Substitutions in a minibinder directed at a Streptomyces DUF4326 protein

The target was a DUF4326 domain-containing protein from Streptomyces. Its site, formed mostly by helices and loops, combined aromatic and aliphatic side chains with several acidic ones.

Target sequence: MTSRIQRRRTSGWRKPDNCVIVSRPSRFGNPFTIKDAVEAEWSNPHSVCAEMYSEWLRVGTEGGWFNETYRIGKQVFDRRRILADLHLLRGKDLACTCPLPAPGQPDHCHAAVLLQLANQPA

Starting sequence of the 63-residue helical minibinder: LKEFLKLFPNFFEAMKFLKKQLKEAGMDKEFRRILKDGKLSPKETFLAVFKLYLRVEKKKKLQ

Predicted starting complex, target first:
Amino acid sequence: MTSRIQRRRTSGWRKPDNCVIVSRPSRFGNPFTIKDAVEAEWSNPHSVCAEMYSEWLRVGTEGGWFNETYRIGKQVFDRRRILADLHLLRGKDLACTCPLPAPGQPDHCHAAVLLQLANQPA
Amino acid sequence: LKEFLKLFPNFFEAMKFLKKQLKEAGMDKEFRRILKDGKLSPKETFLAVFKLYLRVEKKKKLQ
């Protein structure tokens, strides 16, 4: 059973075994940032960013909504590379800095999107 | 819509532009109401805001 792990930025935090960090600057990071969603005045920025990440990977450039790549600072996030490398995440716990959801609540994190995509039946 | 989105680095920058244009046109209340709907997906929300922007731009041309 794979799960979403909260990465802490504090000194002393160590990545668990069988875990991949997927927050930026990982290639699997979410280019749809919380900061940008807040600046655009979305009332549910975490949910919006996770949904845009999911749709970006699912749809790509079809319909003209998204680009194949996005630049955040010096880093470029590439949809095709993420999809090609999803197999590397299969069976792994995925870590991101987003707070974990309360029990029974949806996880509004792109790591949850990656968990679903990487572990889909073949 | 596609040509409009090409003018911006991403979806959020396009939304910020639309917010600014609608605020300058006195439509900030309508903009915020669309974002607060809660029933619309991010794409549907953007489309509703974009349609409002087009309506405002059309009125400017008729004046």

Binder helix 2 placed F11, F12 and M15 against a largely nonpolar surface that included target W42 and M52, while the binder's N-terminus and helix 4 converged on target W65. Basic binder residues paired with target D36, E39, E41 and E55. Each trial altered the template, meaning the best design up to that point, and was compared with it. All structures and outcomes were computational predictions, and none was tested experimentally.

In the first trial, V49A in binder helix 4 was predicted to have a neutral influence on binding. Neither valine nor alanine made lasting contact with the target, although binder L35 gained a contact with target W42. The starting design remained the template.

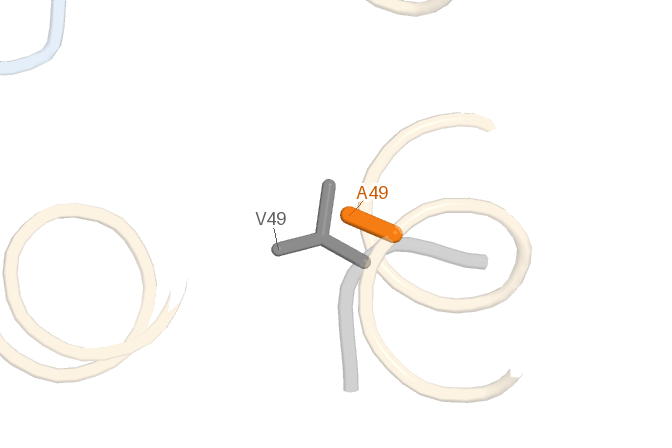
Binder substitution V49A, with the old side chain in gray and the new in orange; target residues, blue in the close-ups, are too distant to be drawn here. Here and below, any dashes link polar atoms that lie close in one sampled model; the text counts only contacts that most of the models share.

Engineered into the template together, L5A, P42M and K43I loosened predicted binding and were discarded. Binder L5 had rested on target W65, P42 had met target W42, V48 and E51, and K43 had paired with target E55 while lying against W65 and F66. The variant could not be placed reliably on the target. Removal of the lysine's charge may have contributed, but its effect was not separable from the others.

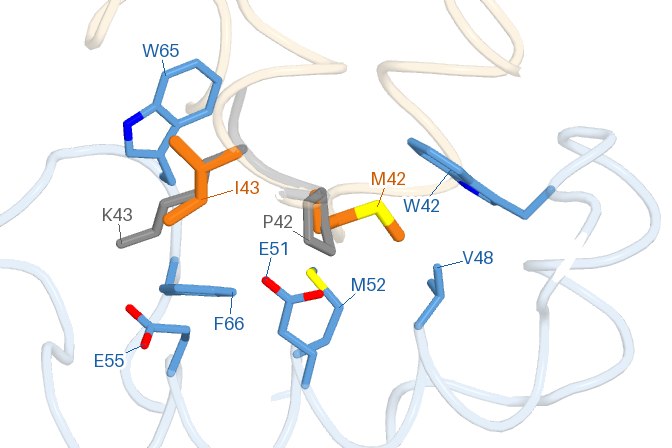
Binder substitutions P42M and K43I, with target W42, V48, E51, M52, E55, W65 and F66.

Predicted binding by the L47F variant resembled that of the template, which was kept. The leucine in helix 4 had touched target W65, whereas phenylalanine found no stable partner, suggesting that this particular contact was dispensable.

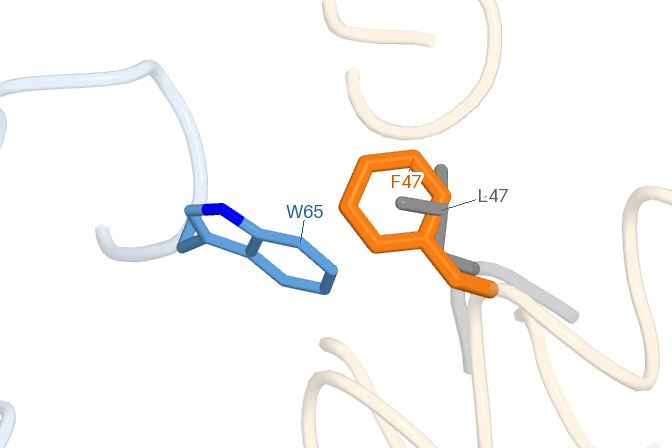
Binder substitution L47F beside target W65.

F12L, within the binding region of helix 2, had a neutral influence on computed binding and was not retained. Phenylalanine had reached target F32, D36, A37, W42, V48, C49 and M52, and leucine kept all but V48 and C49. Elsewhere, binder K16 gained packing against target D36, and binder K43 no longer lay near the like charge of target R58. A smaller hydrophobic side chain apparently sufficed.

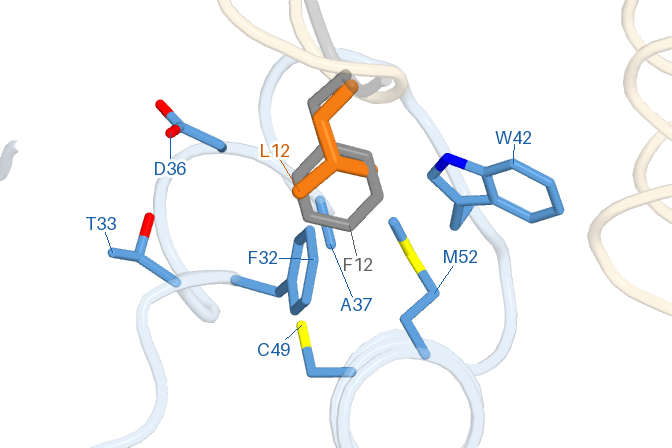
Binder substitution F12L, with target F32, T33, D36, A37, W42, C49 and M52.

Introduced into the template, K16N, S41R and K43V were predicted to loosen binding and were set aside. Binder K16 had formed salt bridges with target D36 and E39, and K43 with target E55, while the binder loop residue S41 had only grazed target E51. No dependable arrangement of the complex emerged. Losing both lysines plausibly spoiled the charge match with this acidic site, despite the added arginine.

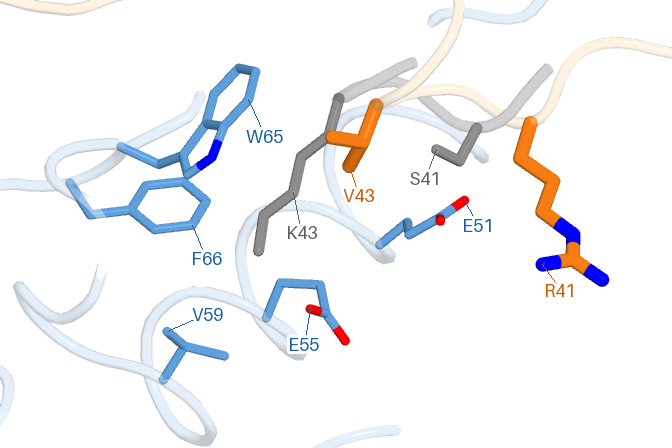
Binder substitutions K43V and S41R laid onto the template's pose, with target E51, E55, V59, W65 and F66.

Modelled binding by the variant carrying L1M, F11P and F12V resembled that of the template, which again stayed in place. Binder M1 only brushed target W65, against which leucine had packed. P11 kept target M52 and W65 but exchanged W42 for Y70, and V12 retained only target D36 and M52. Binder P9 lost its backbone hydrogen bond to target N67, and binder K43 lost both its salt bridge to target E55 and its proximity to R58. The contacts did not explain why this sparser interface fared no worse.

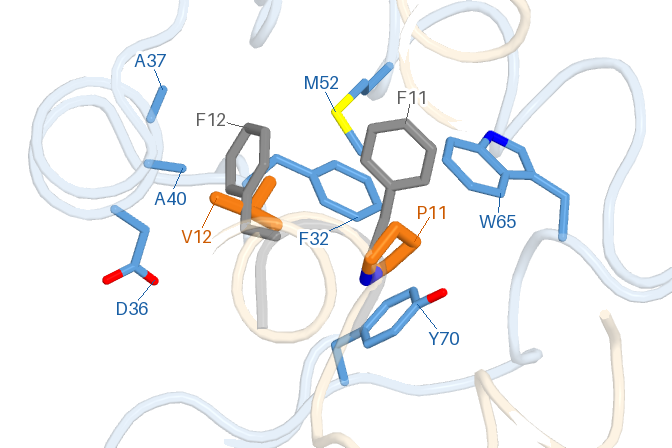
Binder substitutions F12V and F11P, with target F32, D36, A37, A40, M52, W65 and Y70.

L47M, within the binding region of helix 4, was predicted to be neutral and was not adopted. Methionine lay against target W65 as leucine had, consistent with a position tolerant of different nonpolar side chains.

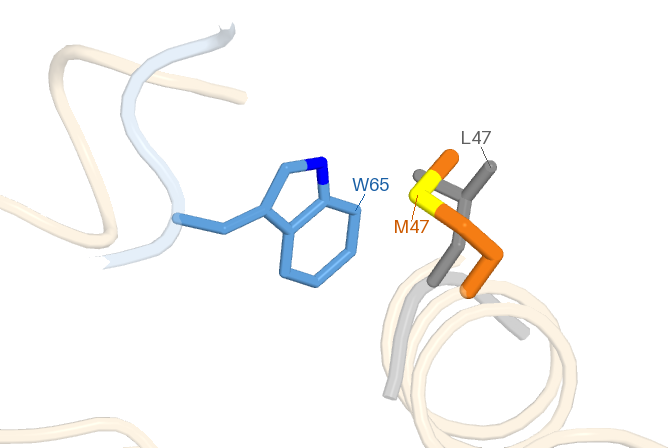
Binder substitution L47M beside target W65.

Engineered into the template, L35M tightened predicted binding and was carried forward. This helix 3 residue shifted its contact from target E41 to W42, while binder F12 lost contact with target M52. The flexible, sulfur-containing side chain may have fitted the indole ring better than branched leucine could.

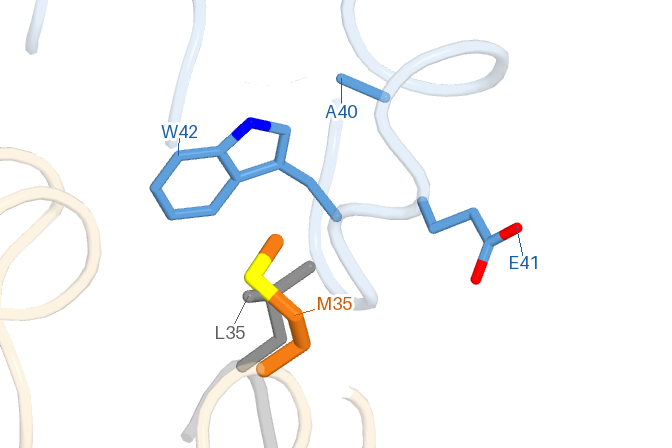
Binder substitution L35M, with target A40, E41 and W42.

Predicted binding by the variant combining F11M, M15V and L47V surpassed that of the template, and it became the new template. Binder M11 kept target M52 and W65 but gave up W42, V15 still met target A40 and W42, and V47 still met target W65. Binder F12 regained target M52, and binder M35 added target E41. Smaller side chains may have let their neighbors settle more closely, although no single substitution could be credited.

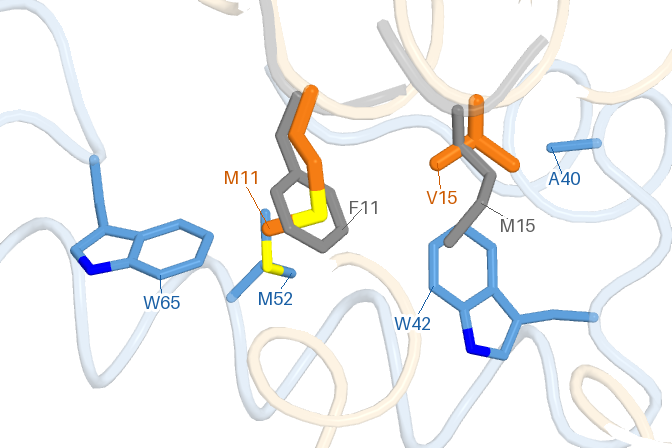
Binder substitutions F11M and M15V, with target A40, W42, M52 and W65.

M11W, F12N and T45W within the binding region strongly disfavored predicted binding and were rejected. Binder M11 had contacted target M52 and W65, T45 had contacted target W42, and F12 had covered the broad patch around target F32, W42 and M52. The variant's position on the target was uncertain. A polar amide on that patch, crowding by the bulky tryptophans, or both could have been responsible.

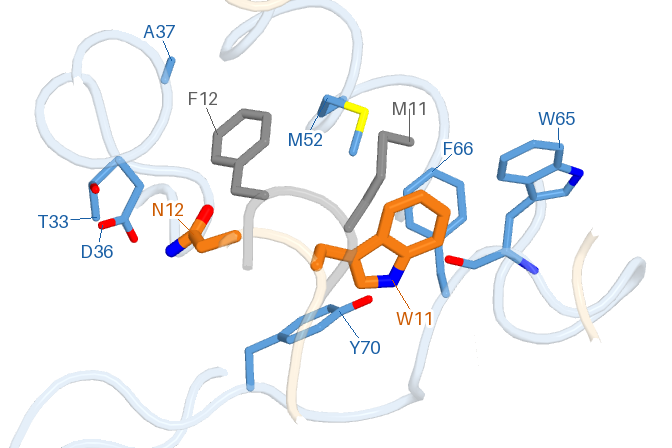
Binder substitutions F12N and M11W laid onto the template's pose, with target T33, D36, A37, M52, W65, F66 and Y70.

Engineered into the current template, F12L preserved predicted binding, and phenylalanine was kept. Leucine again lost target V48 and C49 while holding F32, D36, A37, W42 and M52, which reinforced the inference that an aromatic ring was not essential here.

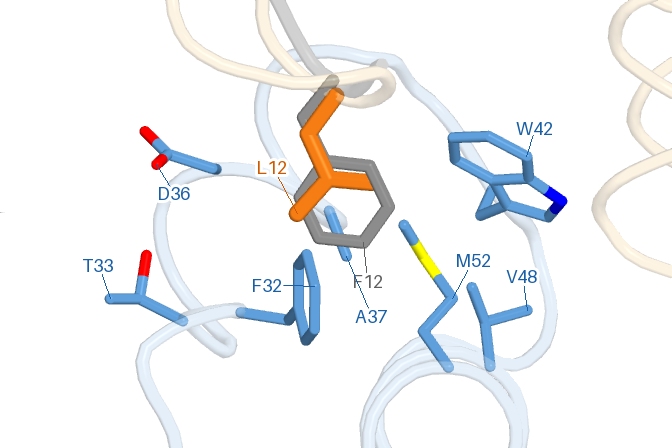
Binder substitution F12L, with target F32, T33, D36, A37, W42, V48 and M52.

Computed binding by the F46I variant resembled that of the template, which was left unchanged. In helix 4, isoleucine maintained the phenylalanine's contact with target W65 and added W42, while binder M11 reached target F66. The additional contacts brought no evident advantage.

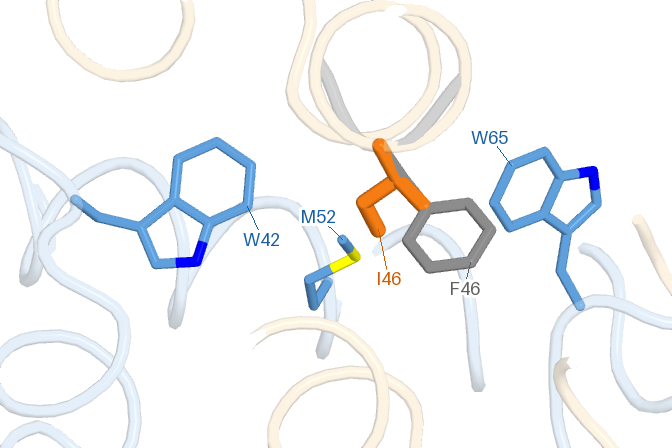
Binder substitution F46I, with target W42, M52 and W65.

M11W alone, within the binding region of helix 2, was predicted to disfavor binding and was dropped. Tryptophan kept target M52 and W65, added F66 and formed a hydrogen bond to the W65 backbone. However, binder K23 lost a salt bridge to target E41 and binder K43 lost contact with target F66, although binder D28 also ceased to lie near the like charge of E41. The large ring may have gained local contacts at the expense of the wider fit.

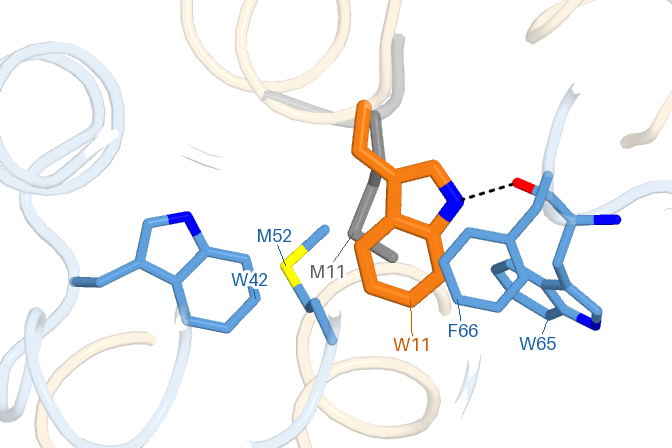
Binder substitution M11W, with target W42, M52, W65 and F66.

Introduced into the template, E13D preserved modelled binding and was not taken forward. The glutamate in helix 2 had sat near the similarly charged target D36, whereas the shorter aspartate had no persistent contact. Any relief of repulsion may have been small, or offset by the loss of the hydrogen bond between binder P9 and target N67.

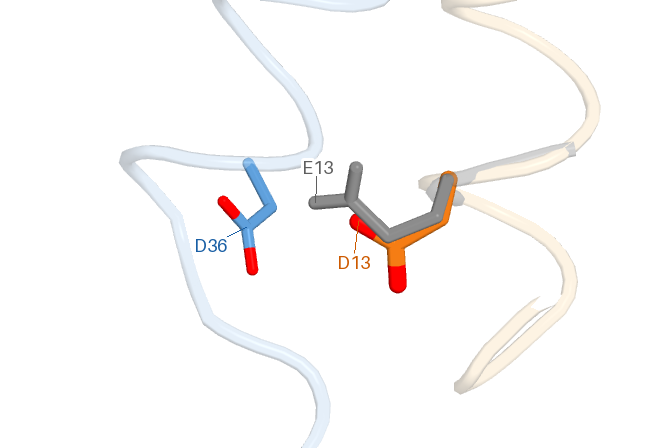
Binder substitution E13D beside target D36.

Predicted binding by the L1M variant far surpassed that of the template, which it replaced. Both leucine and methionine at the binder's N-terminus packed against target W65, so the contacts did not account for the large gain. The same substitution had brought no improvement alongside F11P and F12V in the starting design, suggesting that its benefit depended on context or had been masked there.

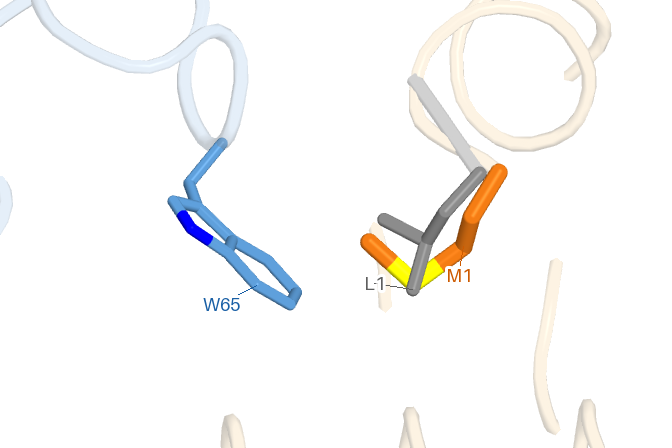
Binder substitution L1M beside target W65.

P9E, F12K and V15A within the binding region were predicted to disfavor binding strongly, and the template was retained. The binder P9 backbone had bonded to target N67, V15 had touched target A40, and F12 had occupied its largely nonpolar patch. No trustworthy pose was obtained. Burying a charged lysine in that patch would probably be costly, but the trial did not isolate this effect.

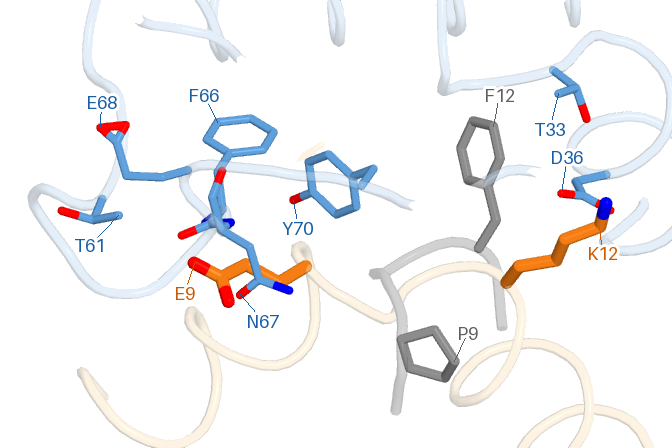
Binder substitutions F12K and P9E laid onto the template's pose, with target T33, D36, T61, F66, N67, E68 and Y70.

The best design overall carried L1M, F11M, M15V, L35M and L47V. Its interface was modelled with confidence, and its predicted binding was far better than that of the starting design.

Final sequence: MKEFLKLFPNMFEAVKFLKKQLKEAGMDKEFRRIMKDGKLSPKETFVAVFKLYLRVEKKKKLQ

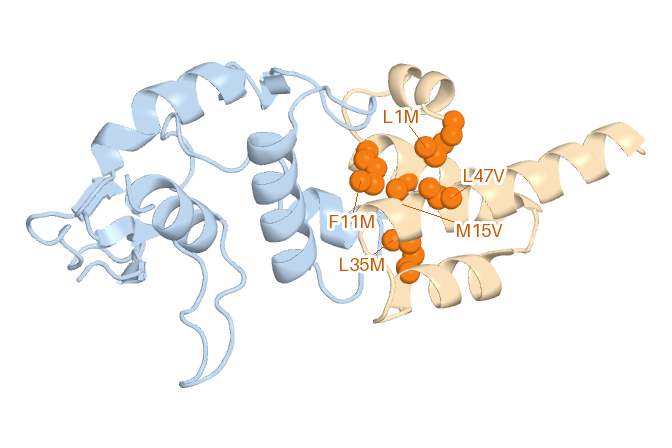
The final complex, with the target in pale blue, the binder in pale orange and the side chains that differ from the start as orange spheres.

Taken together, the predictions favored a binder that surrounded target W42 and W65 with nonpolar side chains, mostly of moderate size. The clearest preferences were for methionine at binder position 1, against target W65, and at position 35, against target E41 and W42. Methionine at binder position 11 and valine at 15 and 47 were favored as a group. Binder position 12 made the broadest contact and was served about equally by phenylalanine or leucine, while positions 46 and 47 tolerated the other hydrophobic residues tried.

Around this core, the favored design kept binder K16 against target D36 and E39, binder K19 against target E41, and binder K43 against target E55. The predictions argued against tryptophan at binder position 11. With less certainty, because the evidence came from combined substitutions, they also argued against a polar or charged residue at position 12 and against removing the lysines at 16 and 43.